Interviewer: The target is the PTS HPr component phosphorylation site from Eubacteriales: MLKKTYLINLSNINDLQNFVNDLNNMVVSDVDAMVGRYTIDAKSVLGMMSICNKNITVGIHSCSSYDFQCFKNICEKYEVTE

The starting nanobody, numbered sequentially along its chain, is: QVQLQESGGGLVQAGGSLRLSCAASGSIFSINNIGWYRQAPGKEREFVATINRNGSAVYADSVKGRFTISRDNAKNTVYLQMNSLKPEDTAVYYCAVIRLDFRAKTVEIDYWGQGTQVTVSS

This is the structural model for those sequences.
Amino acid sequence: MLKKTYLINLSNINDLQNFVNDLNNMVVSDVDAMVGRYTIDAKSVLGMMSICNKNITVGIHSCSSYDFQCFKNICEKYEVTE
Amino acid sequence: QVQLQESGGGLVQAGGSLRLSCAASGSIFSINNIGWYRQAPGKEREFVATINRNGSAVYADSVKGRFTISRDNAKNTVYLQMNSLKPEDTAVYYCAVIRLDFRAKTVEIDYWGQGTQVTVSS
């Protein structure tokens, strides 16, 4: 079953930078990061720095199967389980 | 224009290993994404793995943990190491240059290789 959102935690600046960099290099669709009532651009390092070391939900917009596979692989590196 | 030639396919017993090679006719240094697709009889061509210029790799769930993609820019070659092969891995494997268009938000295949047959017997 295909997931469109992931719950992740970017526990340090390096993880955050790597996550944002991977999205910008491998995923062409827009990706939202959602924390509380705020939605920010997951491809923006500046926006994402405000949510480091928090549980956040990231979601990909309408995308190809290839784009989703890349998004999925990138998110799974930081996925919060349970 | 880049031409892709796959090699390394063949017949192998289940549990065995093969290493596929994709030789490019020109430099692959500037190619951001290159990867492998496969097509089993009666099925559509499906994604297997991709590797970007920086060495970051993405795998389909069905091969993750068993297959490893790598690139050697000096030899203009991309490799797919396939371990723990299963009969369901039987397919023609195609090397592909994948173009990402961040403005149009599209993913397209610029070039396909001719394919190499992998057959895994039980």

Designer: All structures and outcomes here are a model's predictions, plausible but unconfirmed by experiment.

Interviewer: The first mutant is Y59F/I98W. The backbone of CDR2 Tyr59 hydrogen-bonds to target Asn73, and CDR3 Ile98 rests against target Tyr66. What happens?

Designer: It scores far below the starting design, our template, with no reliable binding mode. Phenylalanine keeps the same backbone, so I suspect the bulky tryptophan, though neither substitution is tested alone.

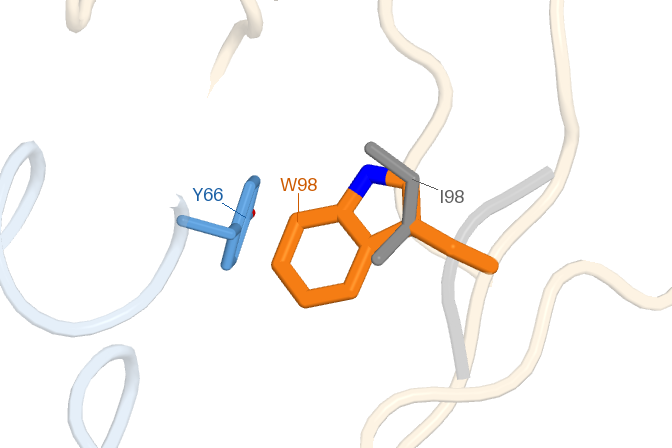
I98W overlaid on the template's pose near target Tyr66, with the old side chain gray, the new one orange and the target blue. Each close-up shows one of several predicted models, with close polar atoms joined by dashes; the text counts only contacts that most of the models share.

Interviewer: What about S56F/V58I/D101R/F102Y? In CDR2, Ser56 grazes target Asp22 and Met26, while Val58 contacts target Met26, Cys70 and Asn73. In CDR3, Asp101 brushes target Val28, and Phe102 covers target Asn24, Asn25 and Val28.

Designer: The combination is predicted to be very damaging, and its placement becomes uncertain. Every side chain grows, so crowding is possible.

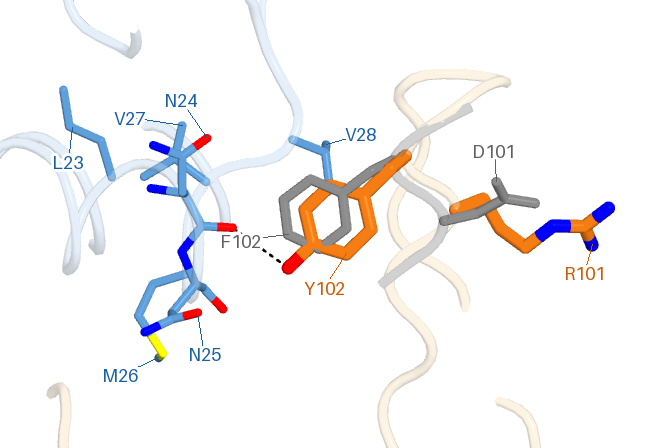
F102Y and D101R beside target residues Leu23 to Val28.

Interviewer: And V58S/I98M, where the binder meets target Met26, Cys70, Asn73 and Tyr66?

Designer: That falls far below the template, without a convincing pose. Serine offers less nonpolar surface and methionine is more flexible, so either could loosen the fit.

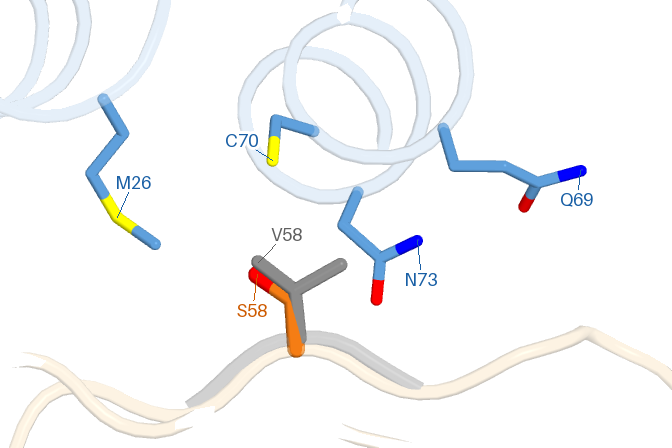
V58S overlaid on the template's pose near target Met26, Gln69, Cys70 and Asn73.

Interviewer: Next is N52Y/L100D. CDR2 Asn52 skims target Asn25 and Met26, and CDR3 Leu100 lies on target Met26 and Val28.

Designer: The pair is predicted to be severely damaging, and the model cannot place it confidently. Aspartate brings a charge to a greasy patch, and tyrosine may lack room.

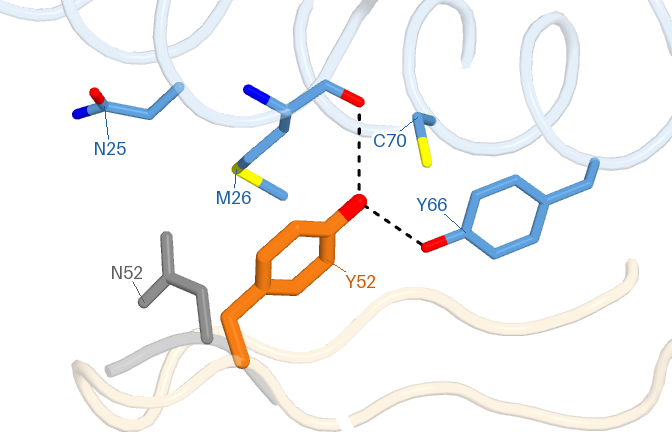
N52Y with target Asn25, Met26, Tyr66 and Cys70.

Interviewer: How does N54G/I109V fare? CDR2 Asn54 hardly reaches target Asn25, and CDR3 Ile109 has no lasting target contact.

Designer: It is predicted to be tolerated, scoring about level, and the template stays. Neither new residue holds a contact, though framework Asp61 now leans on target Lys72. Both positions seem peripheral.

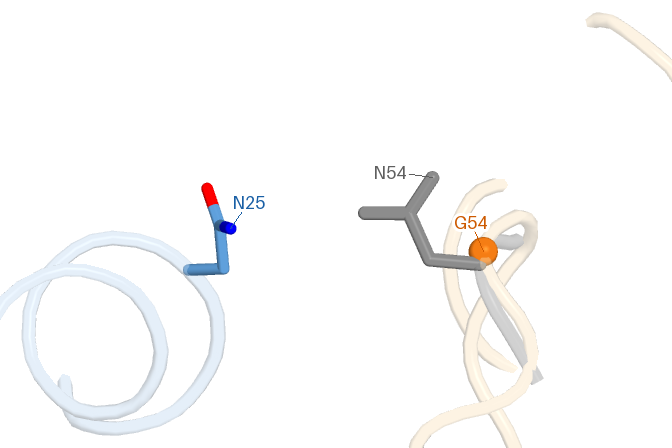
N54G beside target Asn25.

Interviewer: Take V58F/K105M. Val58 sits on target Met26, Cys70 and Asn73, while CDR3 Lys105 touches target Val28 and forms a salt bridge with target Asp30.

Designer: This scores far below the template, with no dependable pose. The ring may be too large, and methionine cannot form the salt bridge. Either could account for it.

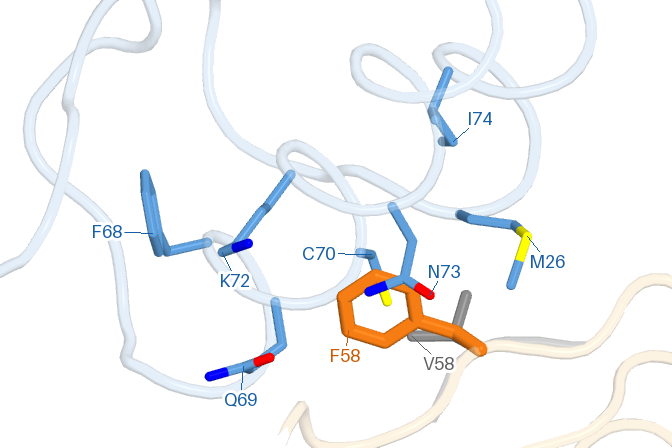
V58F overlaid on the template's pose near target Met26, Gln69, Cys70 and Asn73.

Interviewer: What does F102Y do alone, over target Asn24, Asn25 and Val28?

Designer: It is predicted to be tolerated, but scores about the same and is not kept. Tyrosine still contacts target Val28 and hydrogen-bonds to the backbone of target Asn24. Binder Asn33 gains a bond to the backbone of target Asn25, while binder Lys105 leaves target Val28. Gains and losses may cancel.

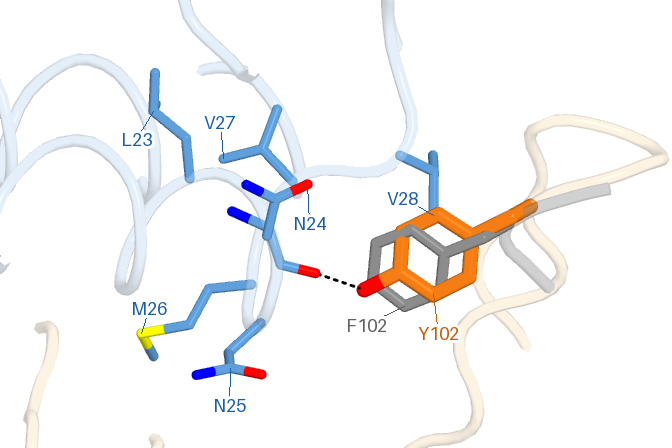
F102Y alongside target residues Leu23 to Val28.

Interviewer: And V107N? That CDR3 valine contacts target Val28 and Tyr66.

Designer: This single substitution is predicted to be highly damaging, leaving no trustworthy pose. An amide between those hydrophobic side chains would probably shed water without finding hydrogen-bond partners.

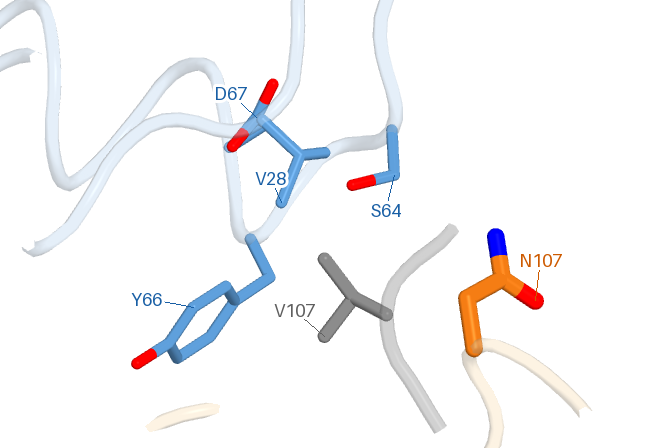
V107N overlaid on the template's pose near target Val28, Ser64, Tyr66 and Asp67.

Interviewer: Then comes T50I/V58T/D101V/F102Y. CDR2 Thr50 touches and hydrogen-bonds to target Tyr66. The others again face target Asn24, Asn25, Met26, Val28, Cys70 and Asn73.

Designer: It scores below the template, and its pose is uncertain. Isoleucine cannot keep Thr50's side-chain bond, and threonine makes position 58 more polar, but their effects cannot be separated.

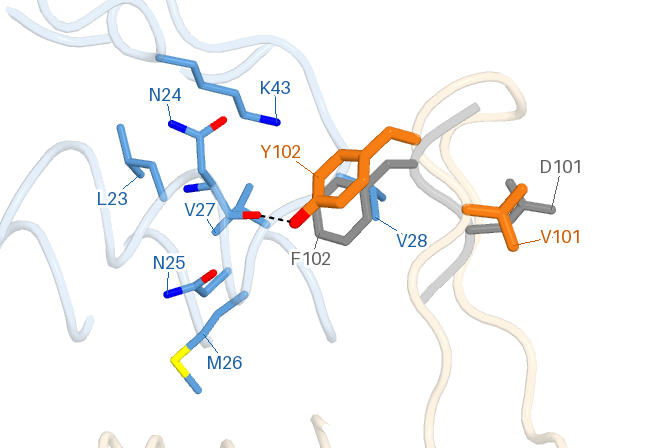
F102Y and D101V with target Leu23 to Val28 and Lys43.

Interviewer: What about L100I, against target Met26 and Val28?

Designer: The mutant lands far below the template, with no settled binding mode. Isoleucine is similarly greasy but branches nearer the backbone, so shape probably matters here.

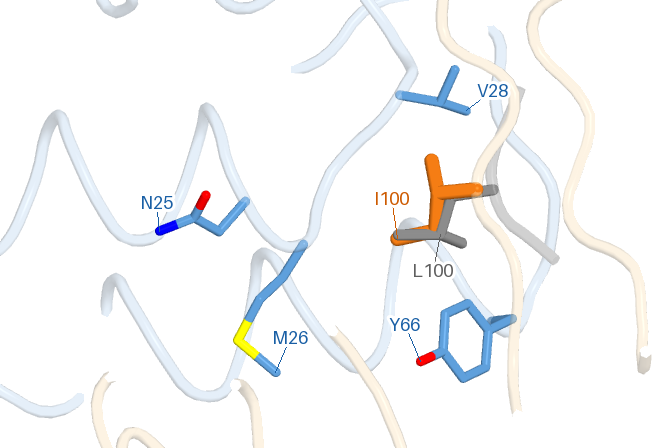
L100I with target Asn25, Met26, Val28 and Tyr66.

Interviewer: And N52A, where the asparagine skims target Asn25 and Met26?

Designer: It is predicted to be advantageous and becomes the template. Alanine nestles against target Met26, binder Asn33 bonds to the backbone of target Asn25, and binder Asn54 contacts that same residue. A small nonpolar group likely lets the loop settle closer.

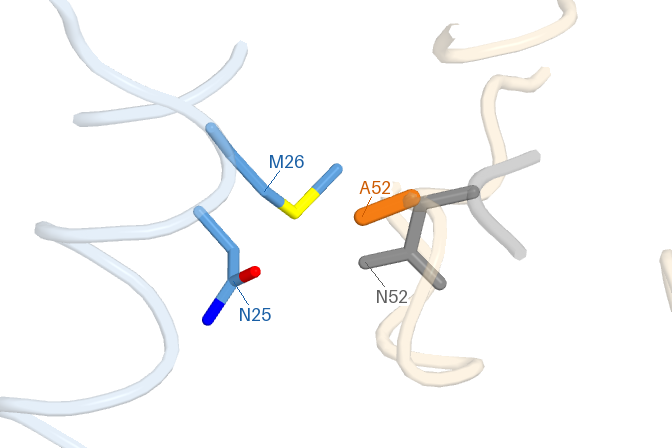
N52A beside target Asn25 and Met26.

Interviewer: On that template, consider I28T/I34M/S56T/Y59P. CDR1 Ile28 and Ile34 make no steady target contact. Ser56 now hydrogen-bonds to target Asp22, and Tyr59's backbone to target Asn73.

Designer: This scores above the template, so all four carry forward. Thr56 keeps the bond and adds packing against target Asp22 and Met26, perhaps through its methyl group, though the credit cannot be assigned. Pro59 loses the backbone bond, and the CDR1 pair still makes no steady contact. Binder Phe47 leaves target Gln69 and binder Asn54 loosens from target Asn25, while a possible repulsion between binder Asp61 and target Glu76 disappears.

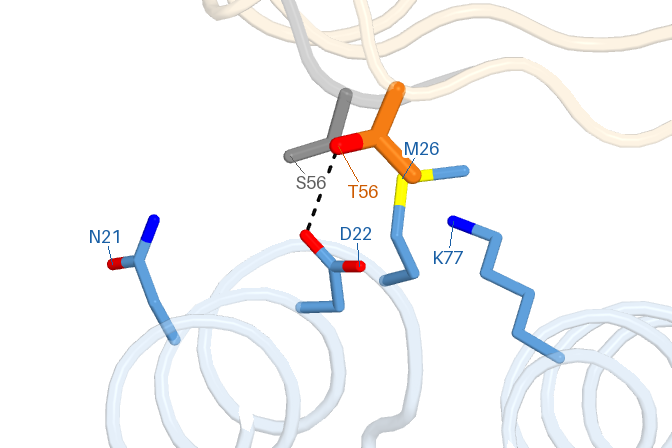
S56T with target Asn21, Asp22, Met26 and Lys77.

Interviewer: How about N33R/T50S? CDR1 Asn33 bonds to the backbone of target Asn25, and Thr50 bonds to and touches target Tyr66.

Designer: Together they are predicted to be very damaging. Both bonds vanish, and the new residues only graze the target. Binder Ala52 loses target Met26, and binder Thr56 loses target Asp22. The long arginine may push CDR2 away, or serine may support it poorly.

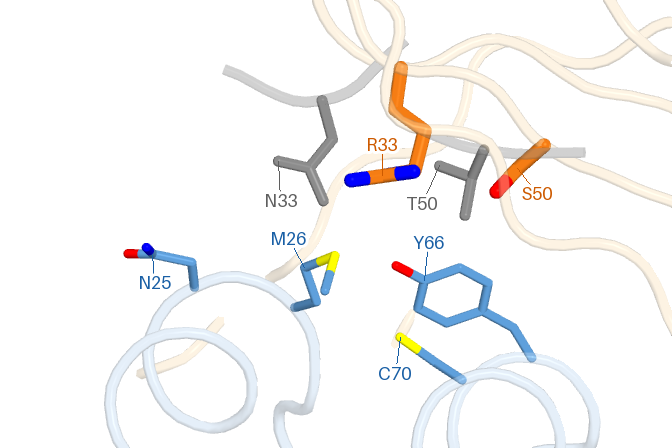
T50S and N33R with target Asn25, Met26, Tyr66 and Cys70.

Interviewer: And N54K? Asn54 lightly brushes target Asn21, Asp22 and Asn25.

Designer: Lysine is predicted to be tolerated, with no real change, so the template stands. It just reaches target Asn25 and forms no salt bridge, while binder Phe47 regains target Gln69. The lysine probably stays mostly in solvent.

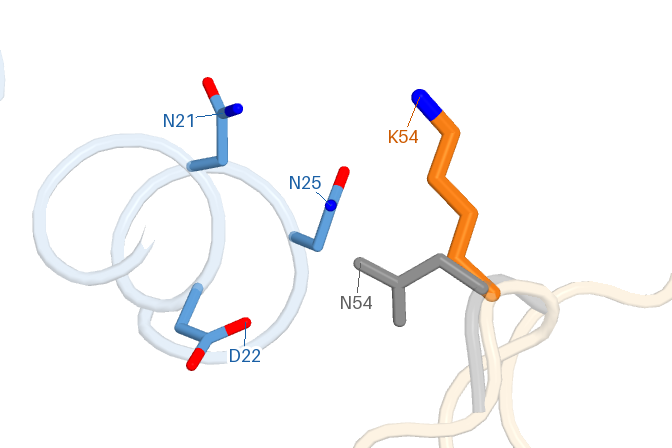
N54K near target Asn21, Asp22 and Asn25.

Interviewer: What of F29Y/F102L? CDR1 Phe29 has no persistent target contact, and Phe102 spans target Asn24, Asn25, Val27 and Val28.

Designer: The pair is predicted to be advantageous and forms the new template. Leu102 keeps only target Val28, and Tyr29 stays off the interface. Binder Asn32 and Asn54 gain hydrogen bonds to target Asn25 and Asp22, respectively. Binder Phe47 contacts target Gln69, while binder Ile98 leaves target Tyr66. The loops may reseat, but either substitution could be responsible.

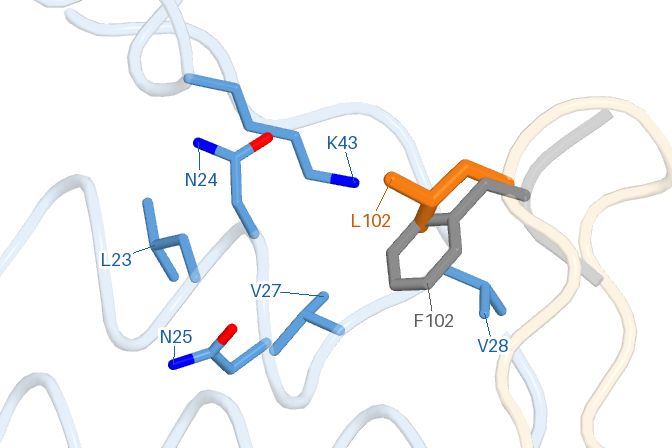
F102L with target Asn24, Asn25, Val27 and Val28.

Interviewer: And V58T/L102D? Val58 touches target Met26, Gln69, Cys70 and Asn73, and Leu102 touches target Val28.

Designer: It scores below the template. Thr58 loses target Met26, and Asp102 scarcely reaches target Val28. Binder Asn32 and Lys64 lose hydrogen bonds to target Asn25 and Asn73. Binder Ala57 gains a backbone bond to target Asn73 and binder Ile98 regains target Tyr66, but that apparently cannot offset the lost packing and bonds.

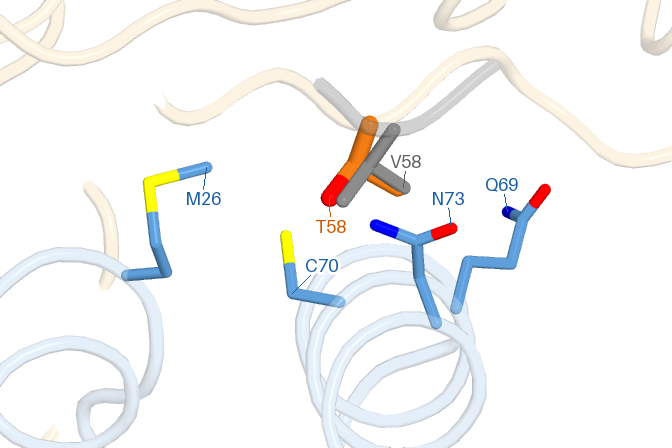
V58T with target Met26, Gln69, Cys70 and Asn73.

Interviewer: Which design is best overall?

Designer: The one carrying I28T/F29Y/I34M/N52A/S56T/Y59P/F102L. It scores far above the start, with a moderately confident predicted interface: QVQLQESGGGLVQAGGSLRLSCAASGSTYSINNMGWYRQAPGKEREFVATIARNGTAVPADSVKGRFTISRDNAKNTVYLQMNSLKPEDTAVYYCAVIRLDLRAKTVEIDYWGQGTQVTVSS

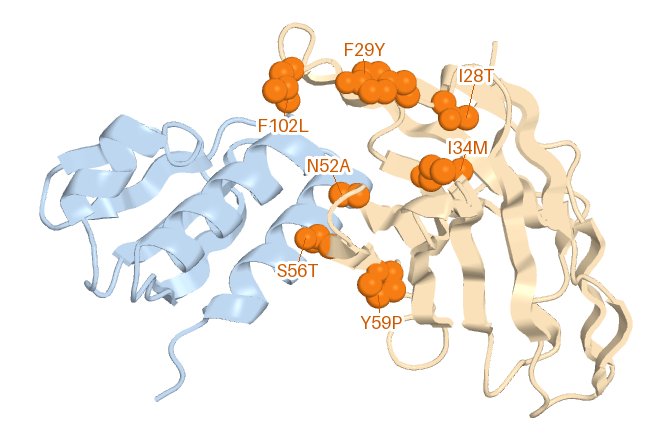
The whole final complex, with the target pale blue, the binder pale orange and side chains that differ from the start as orange spheres.

Interviewer: What does this target want from a binder?

Designer: The predictions favor closely fitted nonpolar side chains over target Met26, Val28 and Tyr66: binder Ala52, Val58, Leu100 and Val107, supported by Phe47 and Leu102. Every mutant altering Val58 scores lower, though each carries other substitutions.

Around that core, they favor short polar binder residues, with Thr50 bonding to target Tyr66, Thr56 to target Asp22, and Asn32 and Asn33 to target Asn25. Binder Asp61, Lys64 and Lys105 supply opposite charges for target Lys72, Glu76 and Asp30, respectively. Position 54 is permissive.

The clearest things to avoid are altered branching at 100 and a polar amide at 107. Less certainly, avoid bulky rings at 52, 58 or 98, and aspartate facing target Val28.